# Designing a minibinder against a tautomerase cis-CaaD-like protein

The target is a tautomerase cis-CaaD-like domain-containing protein from leotiomyceta, possibly just one domain of it.

Target sequence: MPIWLVLHGSATFTDEASREAFAKDVTSKIYKMIPPFYTDVSFVPTPSQYVGGVKNDKMVRFVIFELAGTHNAAEEREAWIHHIDSVIKPHIADKGYDWEFHIEEPRRDLWKIQGLIPPPLVSEAHKKWRRENKPTPYTKQDGRIEKALL

Starting minibinder, 69 residues: MFTKDQKKLMKDVKELFEERKEQLQASGNYSDKLVLSFVFGRLGEYPFFKKFFLDNPERKKKLEDFIFS

Backbone model:
Amino acid sequence: MPIWLVLHGSATFTDEASREAFAKDVTSKIYKMIPPFYTDVSFVPTPSQYVGGVKNDKMVRFVIFELAGTHNAAEEREAWIHHIDSVIKPHIADKGYDWEFHIEEPRRDLWKIQGLIPPPLVSEAHKKWRRENKPTPYTKQDGRIEKALL
Amino acid sequence: MFTKDQKKLMKDVKELFEERKEQLQASGNYSDKLVLSFVFGRLGEYPFFKKFFLDNPERKKKLEDFIFS
Repeated sequence: MPIWLVLHGSATFTDEASREAFAKDVTSKIYKMIPPFYTDVSFVPTPSQYVGGVKNDKMVRFVIFELAGTHNAAEEREAWIHHIDSVIKPHIADKGYDWEFHIEEPRRDLWKIQGLIPPPLVSEAHKKWRRENKPTPYTKQDGRIEKALL
Repeated sequence: MFTKDQKKLMKDVKELFEERKEQLQASGNYSDKLVLSFVFGRLGEYPFFKKFFLDNPERKKKLEDFIFS
């Protein structure tokens, strides 16, 4: 996690280069502090988009899933959505497209990758996953933040 | 006051703070306090980090002083 569903109108993201450029920017500019393979961007073309009951083929909707508990203050949420918007804008606004996003916040303890529970943020296992950019088995010792505090 | 493993964790937290600061500064001008609240929000999900650092005013201040040094 994070996971981005890009629900996009038929007149948007029409070439692979534009989709690839966007997915790379999301990964490197929004989520650079986690293993890159955590960031999943799926482009879902829709046959039609309706906004306010009117067809808009230039509409892009971003449904973003980020783990709960990461943006606990209003100031943090304001800064975060501003940052996300700043990364989206060059790919969307510059082409005259309309866009909207919101963030869904799933639970961390309901998450697995390749049959593995992702390790805590500042654990040795997290550092290894981030360095190698792949999920690997790890010991309870390497996956525990609490060991460093005890 | 802190063990070697605790100091290593504090260094890792400082690195996380610096990375978050660099990221957010690309889109705005945010205080170190706000940047740190992002970091502590994520780490506060881990009960022992919360209890040892964030819920203890003295240890929290020492961590903050280290991060801002």

Every structure here is predicted, and every outcome is computed from those predicted interfaces rather than measured.

## Trial 1: F52W

F52, in the binder's third helix, rests against target L149. With tryptophan here, the design ranks about the same. W52 keeps that contact, so the extra bulk apparently finds nothing more to grip. A salt bridge between binder E45 and target R108 disappears without evident cost, and the starting design stays.

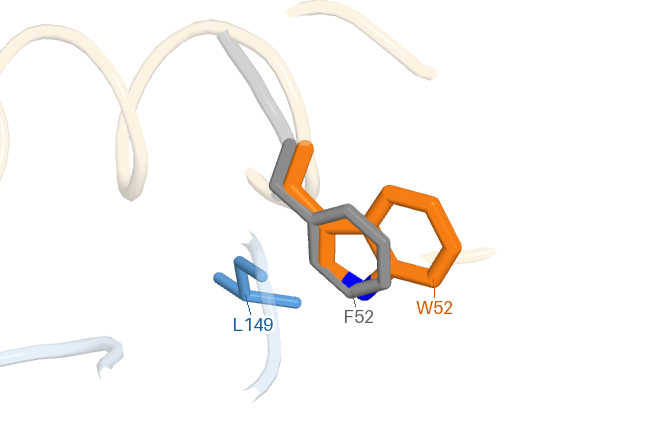
F52W beside target L149, with the old side chain in gray, the new one in orange and target residues in blue. Here and below, any dashes link polar atoms that lie close in one sampled model; the discussion ignores those that don't recur across predictions.

## Trial 2: Q6N and R42E

Binder Q6, in the first helix, touches target L149. R42, in the second, lies against target T70 and L121, near the like charge of R108. Together, Q6N and R42E are predicted to be harmless but no help. N6 hydrogen-bonds to target K147, while E42 keeps T70 and L121 without the repulsion. The first helix also trades contacts with target A148 and L149 for R144, so gains and losses may cancel. Neither change is kept.

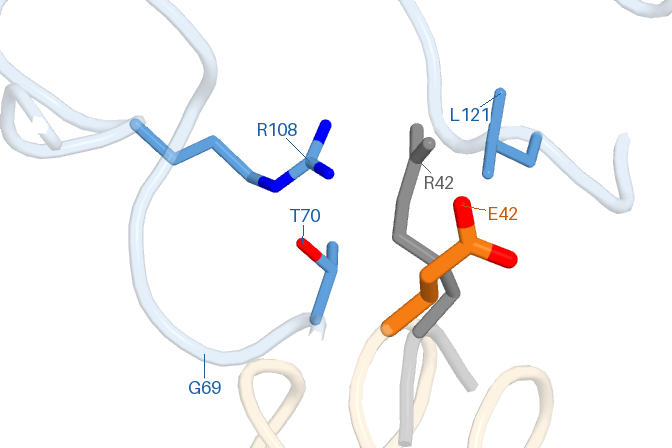
R42E among target G69, T70, R108 and L121.

## Trial 3: D5E

Near the start of the first helix, binder D5 touches target A148. Lengthening it to glutamate leaves the design about as likely to bind, by the model. E5 forms a salt bridge with target K147 instead, but such a pair at the rim probably gains little over contact with water. D5 stays.

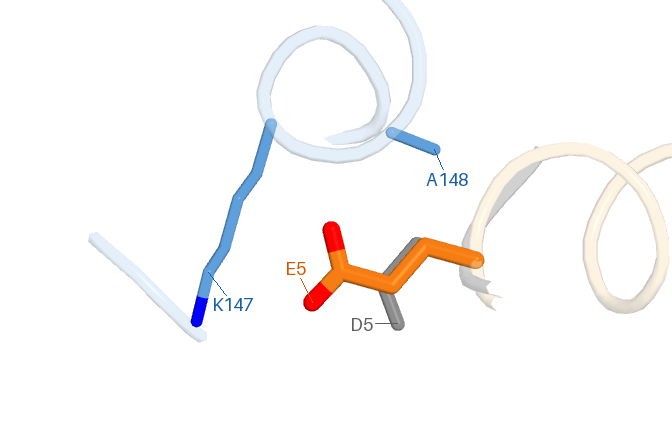
D5E with target K147 and A148.

## Trial 4: Y30E

Binder Y30 sits in the loop between the first two helices and covers target A79. Glutamate here is predicted to be harmful, and the change is dropped. The model cannot place this variant reliably, so there are no new contacts to interpret. Plausibly, a charged group is a poor substitute for a ring lying over alanine's methyl group.

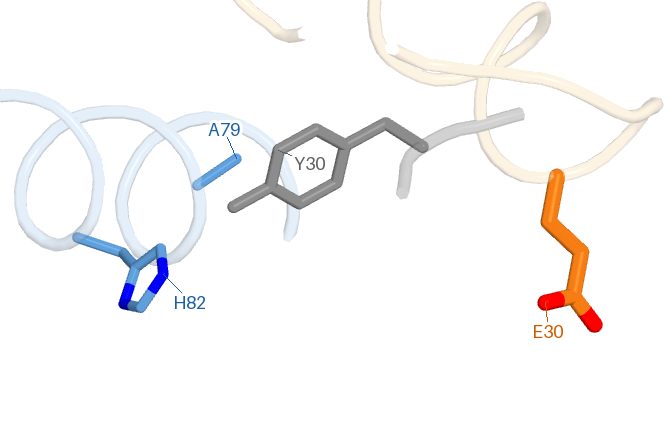
Y30E near target A79 and H82, with the variant laid onto the earlier design's pose.

## Trial 5: R20D

R20, midway along the binder's first helix, leans on target M33. The aspartate variant ranks level with the best design so far and is set aside. D20 only grazes M33, suggesting that neither arginine's reach nor its charge matters much here.

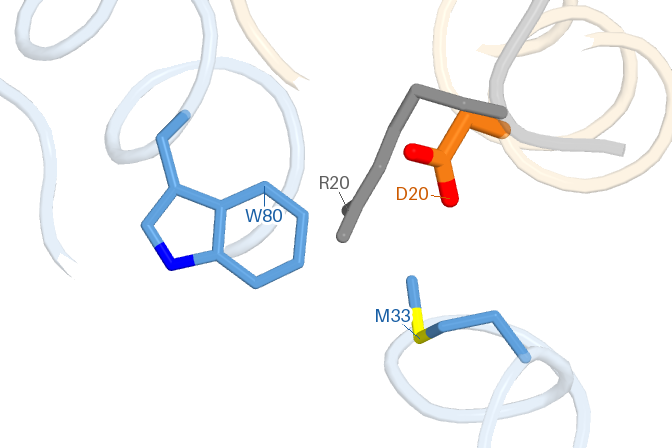
R20D beside target M33 and W80.

## Trial 6: Q23V and F48W

Binder Q23, in the first helix, hydrogen-bonds to the backbone of target I30 and touches W80 and H83. F48, in the third helix, touches target E146. With Q23V and F48W together, the design is far more likely to bind, by the model, and becomes the best design so far.

V23 nestles against target I30, M33 and H83, while W48 spreads over P120, R144 and E146. Valine offers a compact, nonpolar surface to a largely hydrophobic patch, and tryptophan's broad ring suits proline and the flank of arginine. Either could explain the gain, and this trial cannot separate them. Both are carried forward.

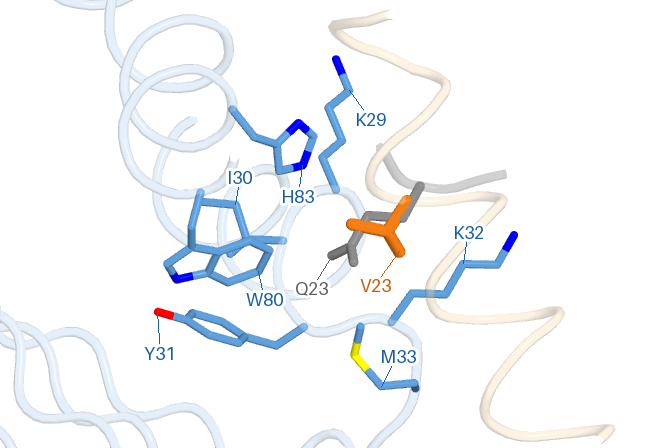
Q23V facing target I30, M33, W80, H83 and their neighbors.

## Trial 7: V23E and L43F

Binder V23 contacts target I30, M33 and H83, and L43, in the second helix, contacts target V122. Combining V23E with L43F is predicted to destabilize the complex severely. E23 still touches I30 and hydrogen-bonds to the backbone of target K32, but leaves M33 and H83. F43 touches target L121 as well as V122. A charge in the hydrophobic patch is the likelier culprit, though the larger ring may share the blame. Both changes are discarded.

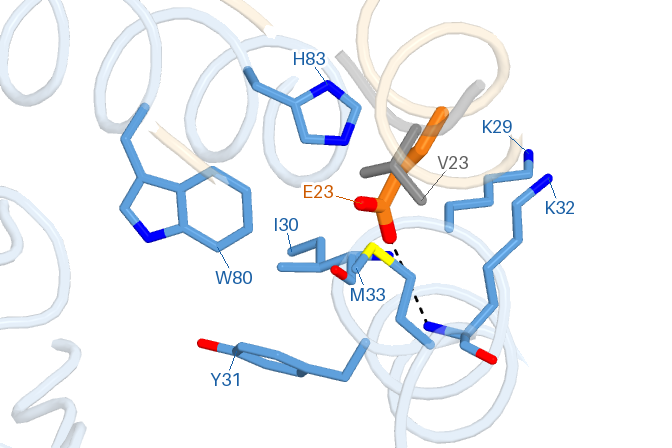
V23E among target I30, K32, M33, H83 and nearby residues.

## Trial 8: V23A

This change trims only binder V23, which sits against target I30, M33 and H83. The alanine variant ranks far worse. A23 touches only target K32, and nearby the binder loses E22's salt bridge to K32 and S27's backbone hydrogen bond to H82. Valine's branches appear to fill the patch and seat this end of the helix, so being nonpolar is not enough. V23 stays.

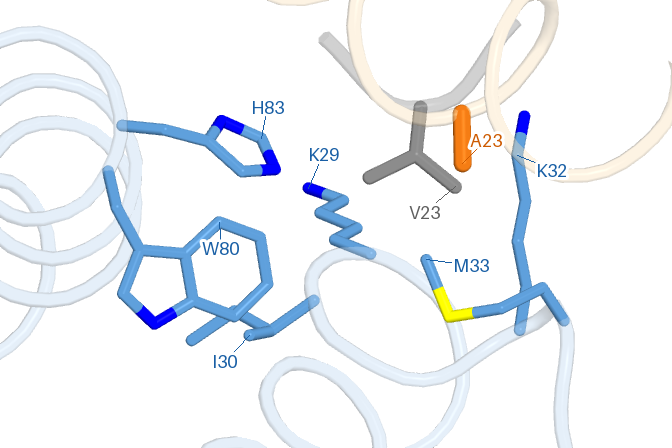
V23A near target I30, K32, M33 and H83.

## Trial 9: L34H

L34, early in the binder's second helix, lies along target E75 and E76. Histidine makes the design much less likely to bind, by the model. H34 keeps both neighbors and even hydrogen-bonds to E75, but binder V23 loses target I30 and H83, and S27 loses its bond to H82. The rigid, polar ring may shift the binder enough to unseat more valuable contacts. Leucine is retained.

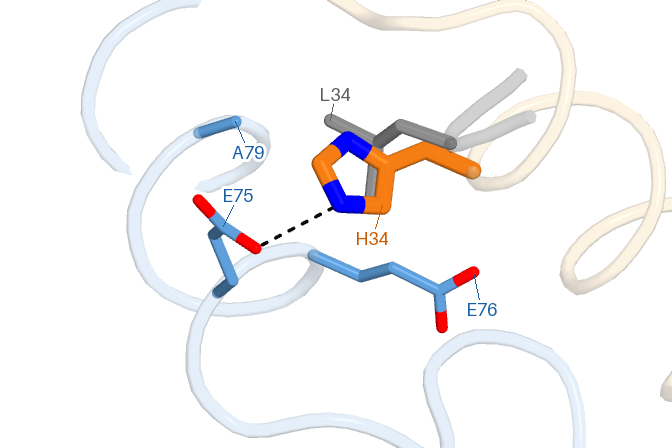
L34H beside target E75, E76 and A79.

## Trial 10: K51N

Binder K51, in the third helix, has no consistent contact with the target. Asparagine is predicted to be harmless. N51 makes no lasting contact either, which probably explains the indifference, and the change is not adopted.

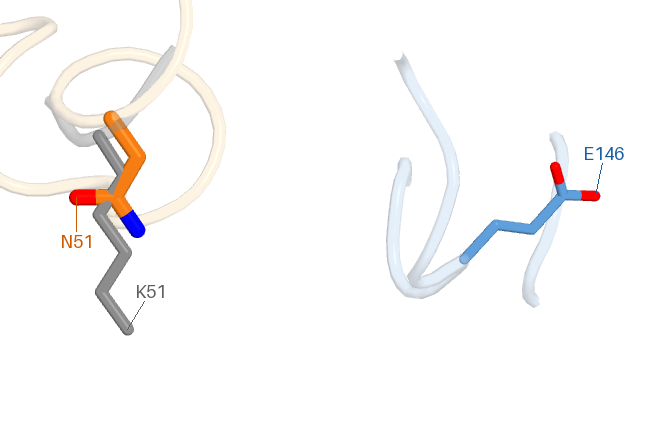
K51N with target E146.

## Trial 11: K51Q

The same unengaged binder lysine now becomes glutamine. The ranking is essentially unchanged. Q51 also stays clear of the target, so the lysine's charge seems dispensable, although removing it earns nothing. K51 remains.

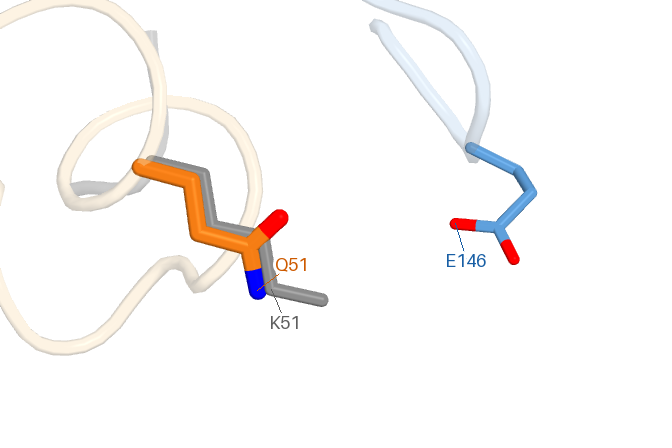
K51Q shown with target E146.

## Trial 12: L9R

Binder L9, in the first helix, touches target V122 and R144. Arginine is predicted neither to stabilize nor to destabilize the complex. R9 keeps V122 and forms a salt bridge with target E124, but binder K8 loses its own bridge to that glutamate, and the new charge sits near target K127 and R144. It looks like an even exchange, and L9 stays.

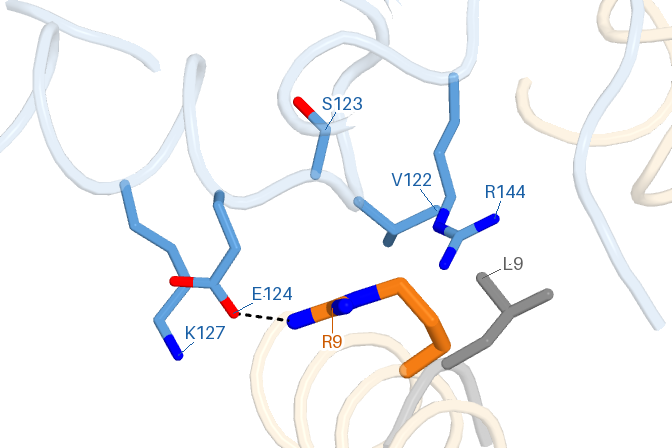
L9R among target V122, E124, K127 and R144.

## Trial 13: L24F and W48A

Binder L24, in the first helix, touches target W80, while W48 covers target P120, R144 and E146. With L24F and W48A, the design ranks alongside the best design so far, which stays in place. F24 reaches target A79 as well as W80, and A48 touches E146 and L149. That the tryptophan can go suggests V23 supplied most of the gain in trial 6, though F24 could be masking a loss.

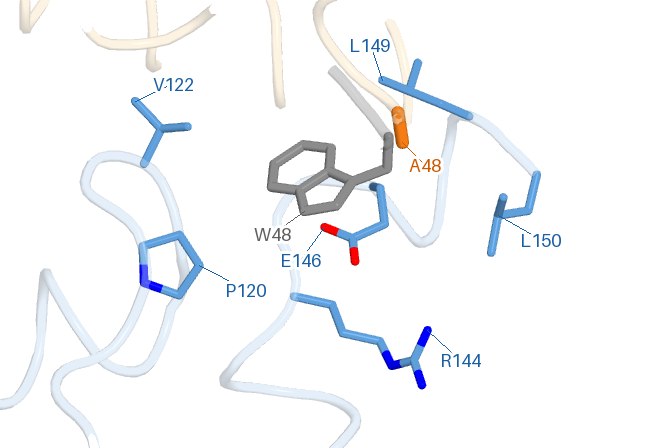
W48A near target P120, R144, E146 and L149.

## Trial 14: E19Q

In the first helix, binder E19 touches target M33 and forms a salt bridge with R130. Removing its charge is predicted to be harmless. Q19 keeps M33 and loses the bridge, which therefore seems to contribute little. With nothing gained, E19 is retained.

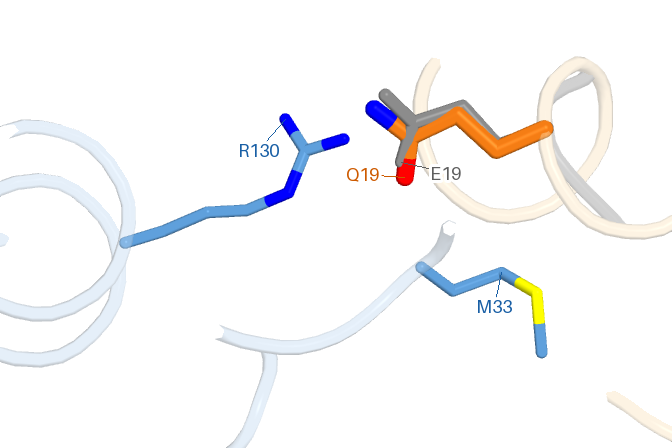
E19Q with target M33 and R130.

## Trial 15: V23K and L34Q

Binder V23 meets target I30, M33 and H83, and binder L34 meets E75 and E76. The combination of V23K and L34Q is predicted to be very harmful and is dropped. The model finds no dependable placement for this binder. Both changes put polar groups where earlier trials favored aliphatic ones, so either or both could be responsible.

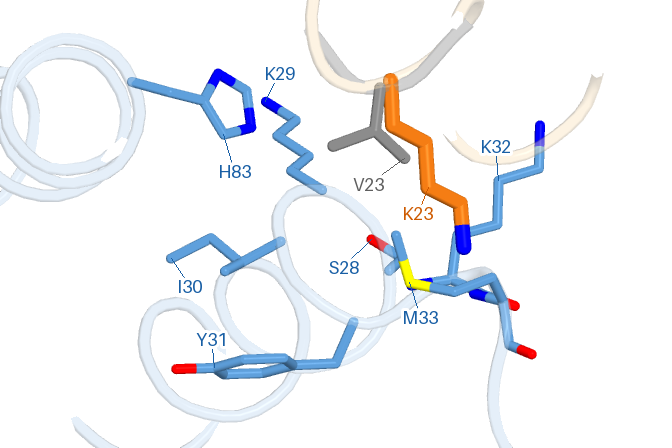
V23K near target I30, K32, M33 and H83, with the variant laid onto the earlier design's pose.

## Trial 16: L9F

Binder L9, against target V122 and R144, now becomes phenylalanine. By the model, binding is no more or less likely. F9 keeps V122 and swaps R144 for I145. Leucine, arginine and phenylalanine all reach V122 and rank alike, suggesting a forgiving site. The change is not kept.

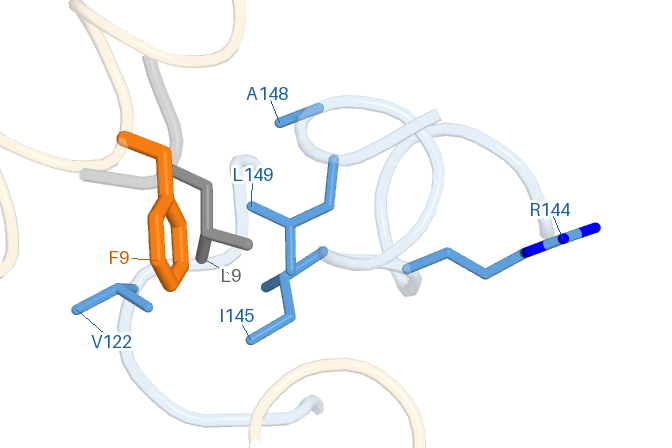
F9 replacing L9 near target V122, R144 and I145.

## Trial 17: Y46W

Binder Y46, in the loop after the second helix, lies against target R108 and P120 and hydrogen-bonds to the backbone of L121. The tryptophan variant ranks worse. W46 preserves the contacts with R108 and P120 but loses the hydrogen bond. Tyrosine's hydroxyl probably provides an anchor that a larger ring cannot replace, and Y46 stays.

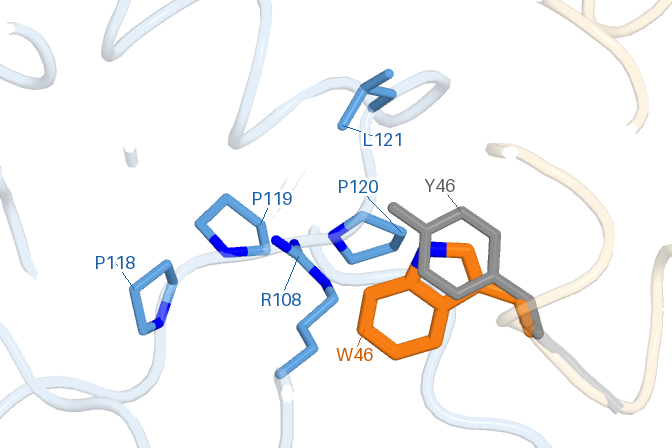
Y46W beside target R108, P120 and L121.

## Trial 18: F38I

F38, in the binder's second helix, touches target H71, E76, A79 and W80. Isoleucine is predicted to stabilize the complex greatly, and this becomes the best design so far. I38 keeps only H71 and E76, while binder L24 now reaches A79 as well as W80. The contacts alone do not explain so large a gain, but the ring may have been crowding the site, with the smaller side chain letting the helices settle.

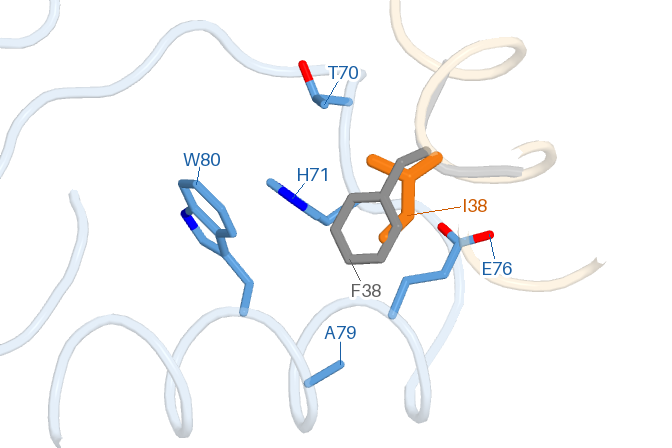
F38I among target H71, E76, A79 and W80.

## Trial 19: L24M

Binder L24 now rests against target A79 and W80. With methionine, the design is far less likely to bind, by the model, so leucine stays. M24 touches the same residues, but the backbone of binder V23 loses a hydrogen bond to target H83. A flexible, unbranched chain may brace this spot less well than leucine or the phenylalanine of trial 13, although that ring was tested alongside W48A and with F38 still present.

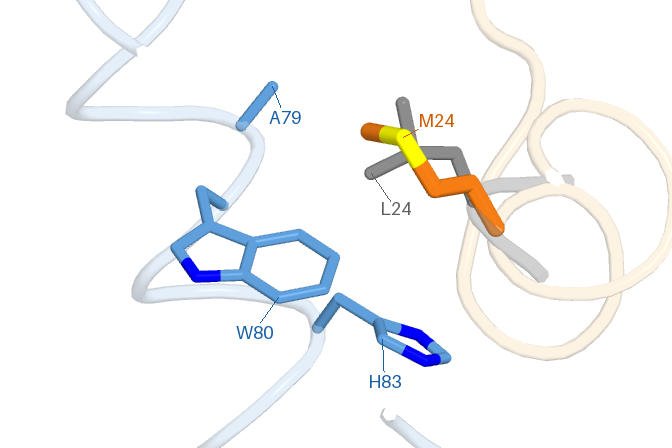
L24M beside target A79, W80 and H83.

## The resulting design

The best design overall comes from trial 18 and carries Q23V, F38I and F48W. It ranks far better than the start, and its interface is predicted with confidence.

Final sequence: MFTKDQKKLMKDVKELFEERKEVLQASGNYSDKLVLSIVFGRLGEYPWFKKFFLDNPERKKKLEDFIFS

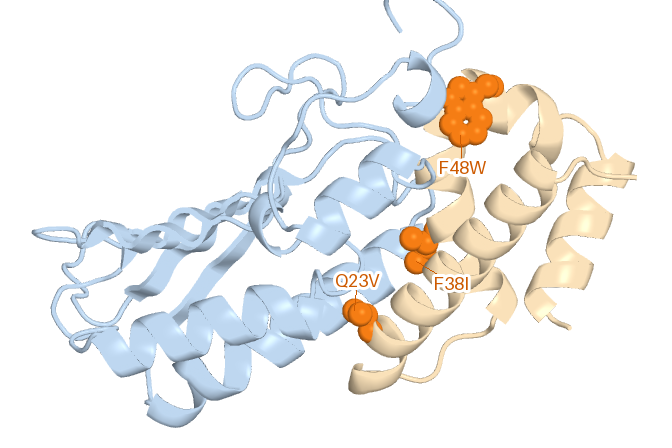
The whole final complex, with the target in pale blue, the binder in pale orange and side chains that differ from the start as orange spheres.

## What this target wants from a binder

The predictions favor a close, mostly nonpolar fit against target I30 and M33 and the helix running from E75 to H83. Binder position 23 does best with valine, while alanine and the variants carrying a charge there fare much worse. The model prefers leucine to methionine at 24, isoleucine to phenylalanine at 38, and leucine to histidine at 34, despite the acidic neighbors. Tyrosine is favored over glutamate at 30, against target A79, and over tryptophan at 46, where it bonds to the backbone of target L121.

Binder positions 5, 9, 19, 20, 51 and 52 tolerate the changes tried, and tryptophan at 48 may be optional. Adding or removing peripheral salt bridges makes little predicted difference. The predictions argue against charge in the hydrophobic patch, excess bulk at 38, and any new polar contact that costs the fit around binder V23 and target H83.